# An antibody Fv against an Imm33-like domain

The target is a bacterial Imm33-like domain-containing protein, and the sequence used here may be just one domain of it. The site combines exposed strands with flanking helices, loops and the C-terminal tail.

Target sequence: MSIELNQQECCEHYGAQYQPVEQAQLVTISKGIYEGVTPVEGVRYPSPEHMSGWWLTTDEYNGNIDSLVTVHFQHIIEKRPELALYMALPFGYRFNLGGETEHVWFDQEVANESI

Starting antibody Fv: VH: EVQLVESGGGLVQPGGSLRLSCAASGFTFSDYYMNWVRQAPGKGLEWVGEIYPKFTGYTTHYAESVKGRFTISRDDSKNSLYLQMNSLKTEDTAVYYCARQAKDEDDPVKVIRSFDPWGQGTTVTVSS VL: DIVMTQTPLSLSVTPGQPASISCKSSQSGYGIFLQFYLNWVLQKPGQSPQRLIYEVSKRASGVPDRFSGSGSGTDFTLKISRVEAEDVGVYYCMQADDDPTFGQGTKLEIK

Computed backbone of the complex, before any changes:
Amino acid sequence: MSIELNQQECCEHYGAQYQPVEQAQLVTISKGIYEGVTPVEGVRYPSPEHMSGWWLTTDEYNGNIDSLVTVHFQHIIEKRPELALYMALPFGYRFNLGGETEHVWFDQEVANESI
Amino acid sequence: EVQLVESGGGLVQPGGSLRLSCAASGFTFSDYYMNWVRQAPGKGLEWVGEIYPKFTGYTTHYAESVKGRFTISRDDSKNSLYLQMNSLKTEDTAVYYCARQAKDEDDPVKVIRSFDPWGQGTTVTVSS
Amino acid sequence: DIVMTQTPLSLSVTPGQPASISCKSSQSGYGIFLQFYLNWVLQKPGQSPQRLIYEVSKRASGVPDRFSGSGSGTDFTLKISRVEAEDVGVYYCMQADDDPTFGQGTKLEIK
Repeated sequence: MSIELNQQECCEHYGAQYQPVEQAQLVTISKGIYEGVTPVEGVRYPSPEHMSGWWLTTDEYNGNIDSLVTVHFQHIIEKRPELALYMALPFGYRFNLGGETEHVWFDQEVANESI
Repeated sequence: EVQLVESGGGLVQPGGSLRLSCAASGFTFSDYYMNWVRQAPGKGLEWVGEIYPKFTGYTTHYAESVKGRFTISRDDSKNSLYLQMNSLKTEDTAVYYCARQAKDEDDPVKVIRSFDPWGQGTTVTVSS
Repeated sequence: DIVMTQTPLSLSVTPGQPASISCKSSQSGYGIFLQFYLNWVLQKPGQSPQRLIYEVSKRASGVPDRFSGSGSGTDFTLKISRVEAEDVGVYYCMQADDDPTFGQGTKLEIK
């Protein structure tokens, strides 16, 4: 089953429009994402065309923005496909995955961040 | 050594067309985003547009001032970047540089949005 | 478009003295995202532009450590601790959090 179909099912489950990320769009990540660390917090901010708007962080992120890097979404599909399933949710959506409790929700303050 | 060499500049009348080329060497051209940047006489730098690597289907983006008139393309088999300029205006008079988007030598998946290197430039003059 | 404003537009500096160039953006971009893709570019007389600083504070290969970049939010600074004759040229800041835009440039000259 393709990732696109699973992403569409995710968006339908949460009553959200399907807003896919193109493979070349950029995702901001902390240390731990590429290494498979859990839990992961995801937040999708409004963004320009080359950015997906997604920030993915782990508990290893210490708040130092200089430690963040950007990667193509293609690499998230390859390394963290379980996160990619949620990443067609539209701007304003947040998740916390892989912890004791898992949450996905819409955050109006995030959706209202200016571009 | 990494090199970018532009060509195809010249004198053209308003409303005319011109095609610029950028020959790349010393790196795996097909792996890199490529950009055009211009500089009007006595003025600062202005980004013109970009073209992505093959895996995106060669996605392009353009500055508003040139959208609909300019087209960026590339031929990875020839290590060449192109700028097709149509419906030229006098305000398009500038030196045109091609520029490679840099990559991180230590983290190949990390995206850097800076230009290194720049070519030597080719001059386009649009006048009656 | 994000407008980048440089001050001063022109500097005349005695060799060995420090220089400082300010770059301010019209908006923070995407909150703090501008901090990722703030660049400084140098164009020496008669030459094409060259990368100087990327990601706010990282020096490009071969750039002397007398050059330093700093800033956050909308306010960014390039400093040259001791200006040398080879430093003459025009310095541009460039943001790339969105479609790239450049400041007007700052011309550095030796007294």

All structures and binding outcomes here are computed predictions, with no measurement behind them. Binder residues carry H: for the heavy chain or L: for the light, and target residues have no prefix. Numbering is sequential along each chain, not by an antibody scheme.

In the starting model, H:V111 of CDR-H3 lies against the strand running from V69 to H72. CDR-H1 and CDR-H2 gather around H72 and A24, while the light chain covers a hydrophobic patch around W55 and the loop bearing P48, H50 and M51. Each candidate is made from the running best, initially this design, and compared with it.

## The heavy loops around the central strand

The first candidate changes V to N at position H:109, and its predicted interaction loses strength against the running best. The valine rests against Y34, V71 and H75. The variant has no reliable pose, but a polar amide plausibly pays for shedding water here without finding good hydrogen-bond partners. The valine stays.

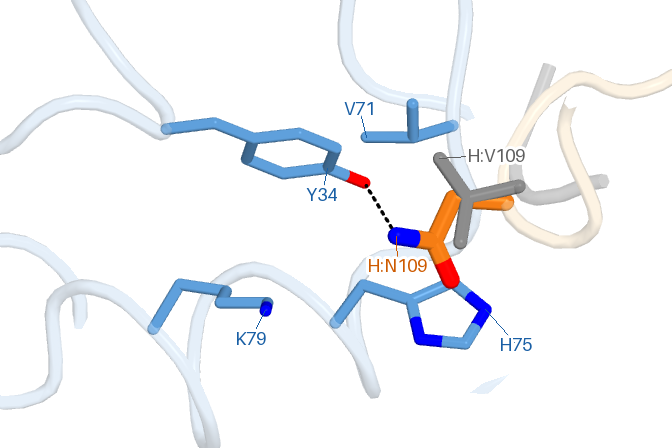
V to N at H:109 near Y34, V71, H75 and K79, with the old side chain gray, the new one orange and target residues blue. Only one of the repeated predictions is pictured each time, with dashes for its possible hydrogen bonds; the text goes by what most predictions agree on, which may be fewer bonds.

Changing F to T at position H:55 together with K to Y at position H:110 seems to hurt predicted binding. H:F55 spreads over Q23, A24, H72 and Q74, and H:K110 leans on V69. Threonine could hardly cover the same surface as the ring, but the new arrangement is uncertain and either change could be responsible. Neither is kept.

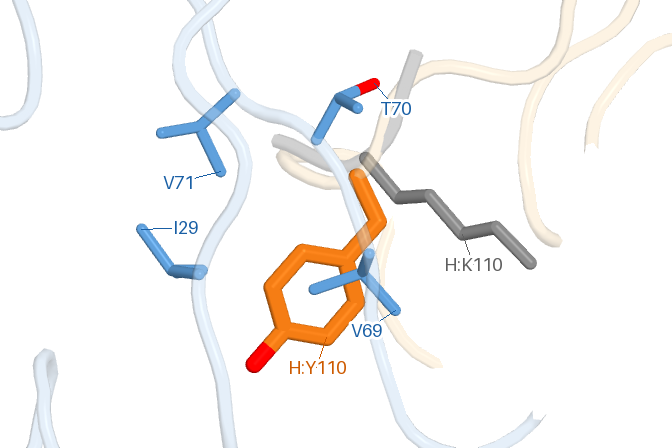
K to Y at H:110, with target residues I29, V69, T70 and V71.

## The light chain at the P48 loop

D to G at position L:98, placed in the running best, shifts modelled binding unfavorably and is dropped. The aspartate only grazes P48 and H50, and the glycine cannot be placed with confidence, so contacts do not explain the loss. Glycine may simply loosen CDR-L3.

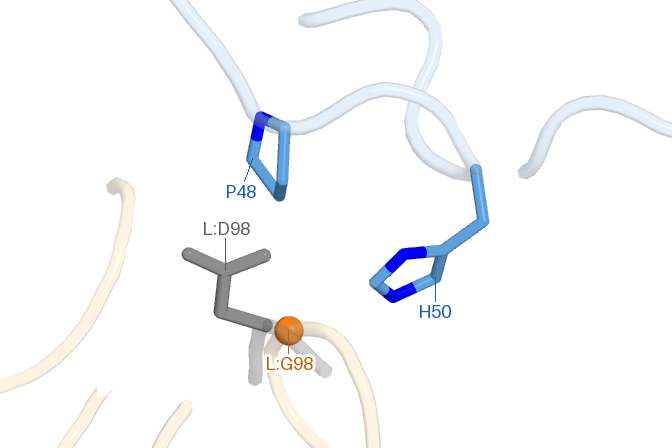
D to G at L:98, beside target P48 and H50.

Next door, D to F at position L:97 gives a loss in predicted affinity. The aspartate residue has a hydrogen bond to H50 involving backbone, and the model offers no dependable position for its replacement. A large, rigid ring may be awkward against this loop. The starting design stands.

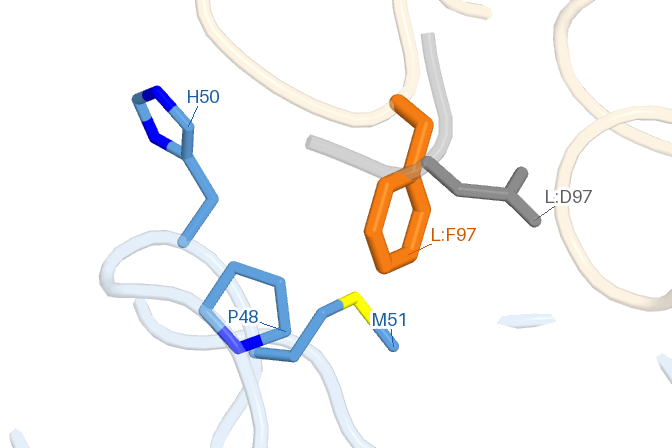
D to F at L:97, with target P48, H50 and M51.

With Y to W at position L:30, the predicted interaction keeps roughly the strength of the running best. The tyrosine lies against S47, P48 and I115. Another broad aromatic might serve equally well, though the tryptophan's pose is too uncertain to confirm that. Tyrosine is retained.

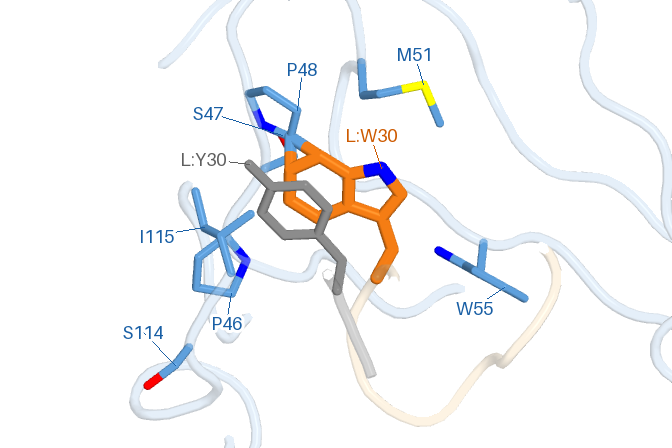
Y to W at L:30, among target residues including S47, P48, S114 and I115.

## The strand and its hydrophobic flanks

Pairing V to Y at position H:109 with F to M at position L:33 seems to help predicted binding, and this candidate becomes the running best. H:Y109 retains the contacts with Y34 and H75 but gives up V71. L:M33 still meets W55, as the phenylalanine does, and also reaches I65. Elsewhere, a hydrogen bond from H:H61 to E49 disappears. Tyrosine may suit its ring-bearing neighbors, and flexible methionine may follow the hydrophobic surface better, but the credit cannot be divided.

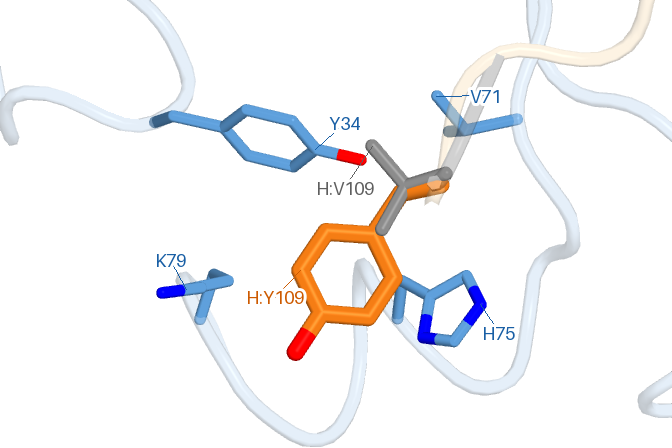
V to Y at H:109, with target Y34, V71, H75 and K79.

Introducing V to Y at position H:111 shifts computed binding sharply for the worse. This valine nestles among L26, T70, V71 and H72 while its backbone hydrogen-bonds to the backbone of T70. No trustworthy pose emerges for tyrosine. Backbone pairing fixes how much room a side chain has, so the ring probably cannot fit without prying the chains apart. Valine remains.

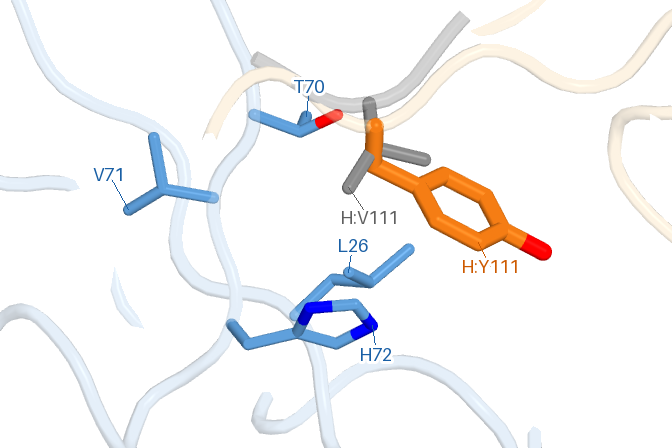
V to Y at H:111, against target L26, T70, V71 and H72.

The candidate with Y to F at position L:37 shows essentially no change in predicted affinity and is not adopted. Removing the hydroxyl costs a hydrogen bond to T70, but the ring still touches T70 and adds M51. H:V111 also gains a backbone hydrogen bond to T70, and L:F36 picks up W55. The hydroxyl looks dispensable, perhaps because these adjustments compensate.

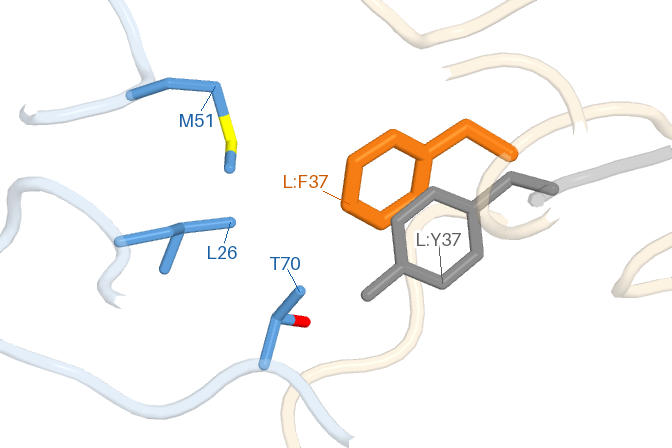
Y to F at L:37, with target L26, M51 and T70.

With K to G at position H:110 and Y to N at position L:37, the modelled interaction loses a great deal of strength. The original residues hold adjacent parts of the strand, V69 and T70, and the variant finds no convincing pose. Glycine may slacken the backbone beside H:V111, while asparagine removes the ring that phenylalanine preserves. Either could matter, and both are discarded.

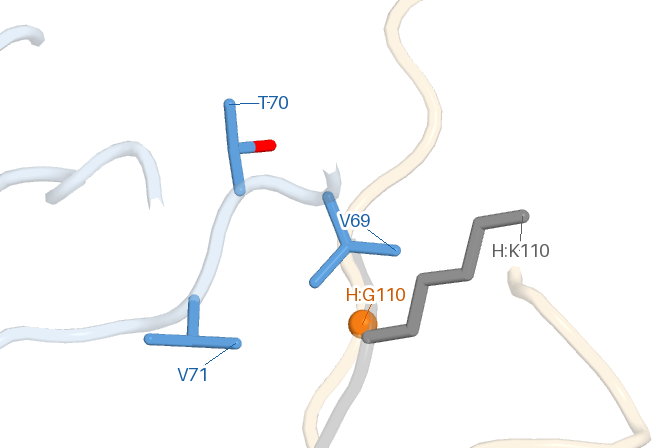
K to G at H:110, alongside target V69, T70 and V71.

## CDR-H2, CDR-L1 and the edges of the site

Combining F to R at position H:55 with I to V at position L:32 seems to hurt predicted binding badly. In the running best, H:F55 sits against H72 and L:I32 just brushes W55. Neither replacement is reliably located, and such sparse contacts do not readily account for so large a loss. The pair is set aside.

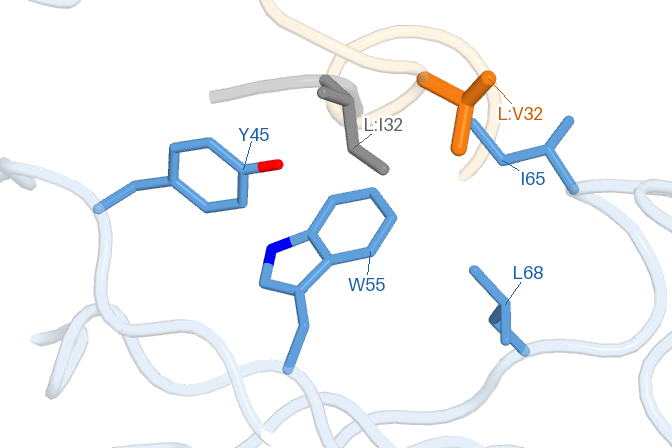
I to V at L:32, with the variant laid onto the earlier design's pose near target Y45, W55, I65 and L68.

M to L at position L:33 leaves modelled binding about where it is. Methionine touches W55 and I65, whereas leucine meets P48, M51 and I115, and H:V111 gains a backbone hydrogen bond to T70. This looks like an even trade between largely nonpolar surfaces. Methionine carries forward.

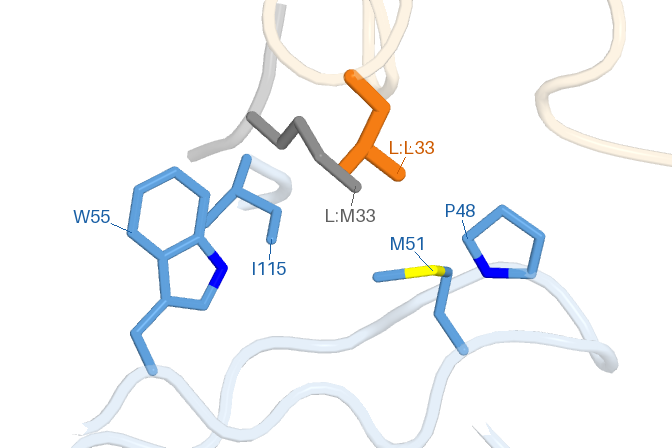
M to L at L:33, with the old binder laid onto the new pose near target P48, M51, W55 and I115.

The candidate carrying F to Y at position H:55 and Q to V at position L:27 shows a large loss in predicted affinity and is dropped. H:F55 contacts H72, L:Q27 has no persistent target partner, and the variant's geometry is unresolved. The extra hydroxyl could be poorly accommodated, or valine could disturb CDR-L1, but the contacts settle nothing.

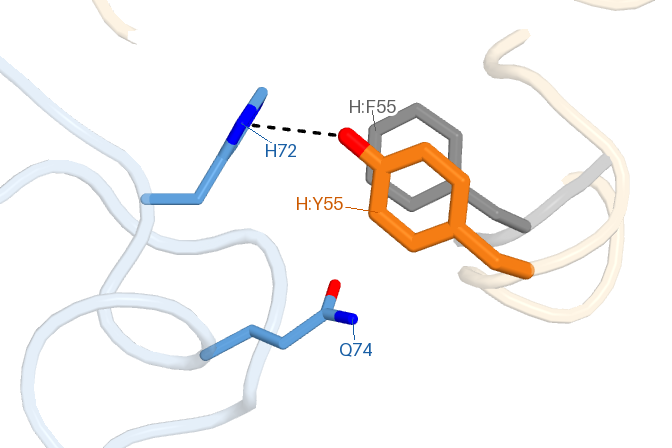
F to Y at H:55, beside target H72 and Q74.

When Y to L at position H:109 accompanies the same Q to V at position L:27, the computed interaction weakens. Leucine keeps the tyrosine's partners, Y34 and H75, and L:27 still makes no lasting contact, although L:Y37 stops packing against T70. L:V27 appears in two losing candidates, which raises suspicion of an indirect effect, but neither tests it alone. The running best is unchanged.

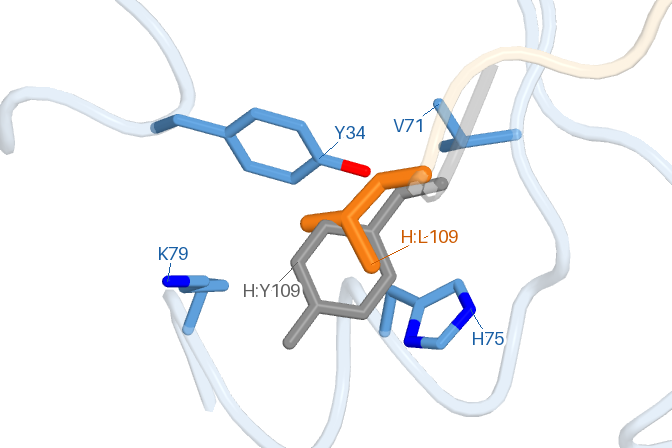
Y to L at H:109, with target Y34, V71, H75 and K79.

## Around target H72 and A24

Changing T to F at position H:56 seems to help predicted binding greatly, and gives a new running best. Threonine touches only A24, whereas phenylalanine spans Q23, A24 and H72. Its neighbor H:F55 relinquishes H72. The likely benefit is that a broad ring at this position bridges the target's loop and strand, burying surface that threonine cannot reach.

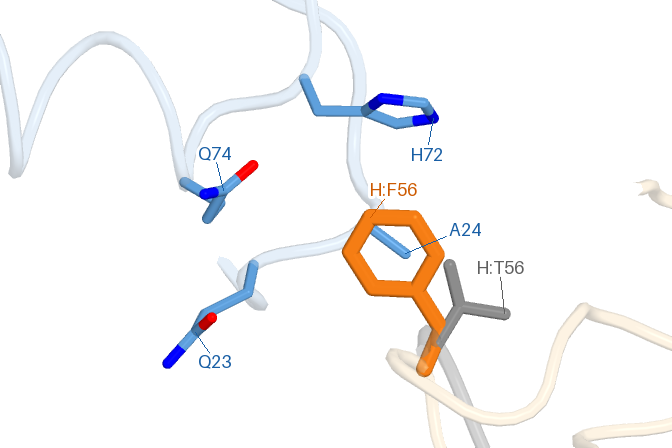
T to F at H:56, with target Q23, A24, H72 and Q74.

F to E at position H:55, placed in this new background, leaves predicted binding much the same and is not taken up. The phenylalanine now packs only against Q74, and glutamate hydrogen-bonds to that residue instead. With H:F56 covering H72, H:55 seems to be an edge position where either kind of contact will do. That tolerance need not apply to the earlier backgrounds.

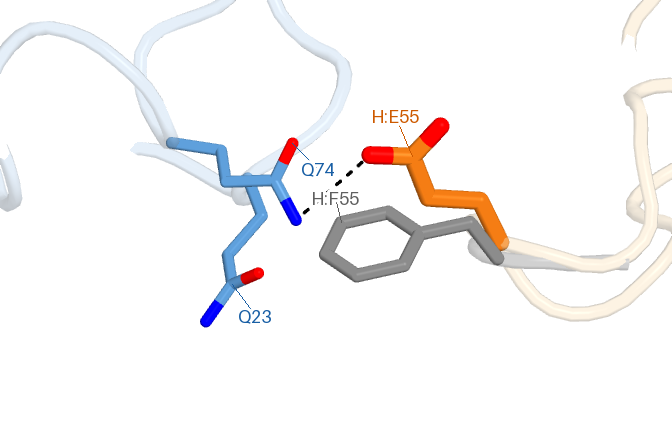
F to E at H:55, near target Q23 and Q74.

The candidate with Y to W at position H:33 loses predicted affinity, so tyrosine stays. Its hydrogen bond to H72 gives way to packing by tryptophan, and L:F36 gains a contact with W55. The added packing apparently does not repay the loss of a well-placed hydroxyl, though the bulk of the indole could also contribute.

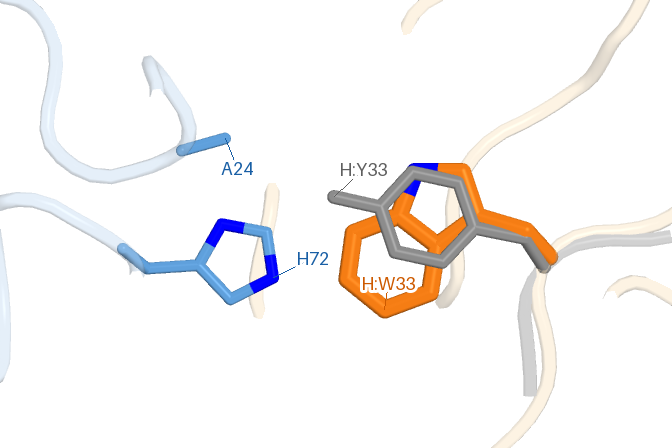
Y to W at H:33, with target A24 and H72.

## CDR-L3 and the P48 loop

With D to L at position L:97, the predicted interaction gains a great deal of strength over the running best, and the change is kept. The backbone hydrogen bond to H50 is replaced by packing against P48 and M51. CDR-L1 also engages the target's tail: L:Y30 packs against S114 and pairs backbone to backbone with it, and L:I32 makes the same kind of bond with I115. L:Y37 loses its packing against T70.

Leucine plausibly suits proline and methionine better than a carboxylate does, and part of the gain may come through the tail. Hydrophobicity alone may not suffice, since phenylalanine fares worse than aspartate here. Leucine's smaller, more adaptable shape could explain that, although the two are tried in different backgrounds.

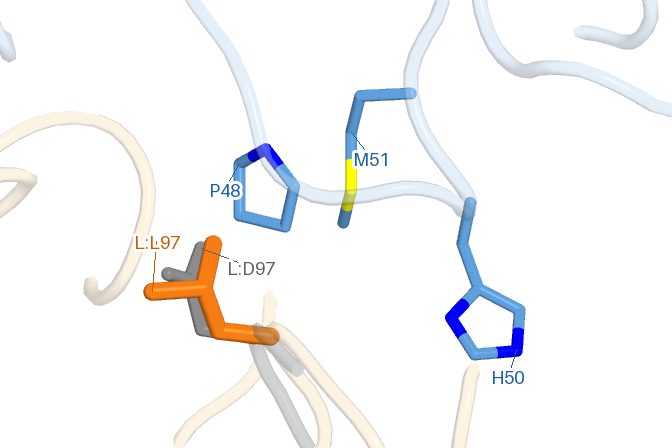
D to L at L:97, with target P48, H50 and M51.

## The whole interface

That candidate is the best overall, with predicted binding far better than the start's. It carries T to F at H:56, V to Y at H:109, F to M at L:33 and D to L at L:97.

Final sequence: VH: EVQLVESGGGLVQPGGSLRLSCAASGFTFSDYYMNWVRQAPGKGLEWVGEIYPKFFGYTTHYAESVKGRFTISRDDSKNSLYLQMNSLKTEDTAVYYCARQAKDEDDPYKVIRSFDPWGQGTTVTVSS VL: DIVMTQTPLSLSVTPGQPASISCKSSQSGYGIMLQFYLNWVLQKPGQSPQRLIYEVSKRASGVPDRFSGSGSGTDFTLKISRVEAEDVGVYYCMQALDDPTFGQGTKLEIK

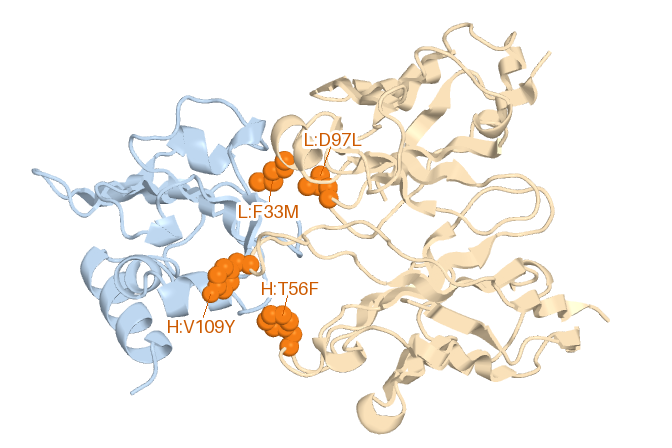
The final complex, with the target pale blue, the binder pale orange and side chains that differ from the start as orange spheres.

The final interface is modelled with confidence. H:V111 remains paired with T70, H:Y109 adds packing and a hydrogen bond with K79, and H:E50 and H:R113 meet target H50. L:Y30, L:I32 and L:M33 all hold the tail through backbone hydrogen bonds, while L:F36 lies across T28, W55, I65, L68 and T70.

For this target, the predictions favor a compact residue at the central strand with well-fitted hydrophobic groups around it. That means valine at H:111, phenylalanine at H:56 over Q23, A24 and H72, and leucine at L:97 against P48 and M51. They also favor tyrosine at H:33 for its hydrogen bond to H72, while H:Y109 and L:M33 are supported only as a pair. There is latitude for tyrosine or tryptophan at L:30, methionine or leucine at L:33, tyrosine or phenylalanine at L:37, and glutamate at H:55 once H:F56 is present.

The predictions argue against tyrosine at H:111, tryptophan at H:33, phenylalanine at L:97, asparagine at H:109 and glycine at L:98. Replacing H:K110 or L:Q27, shortening L:I32 or removing the ring at L:37 also warrants caution, though that evidence comes only from paired changes. Extra bulk is favored only where the target appears to offer a surface shaped to receive it.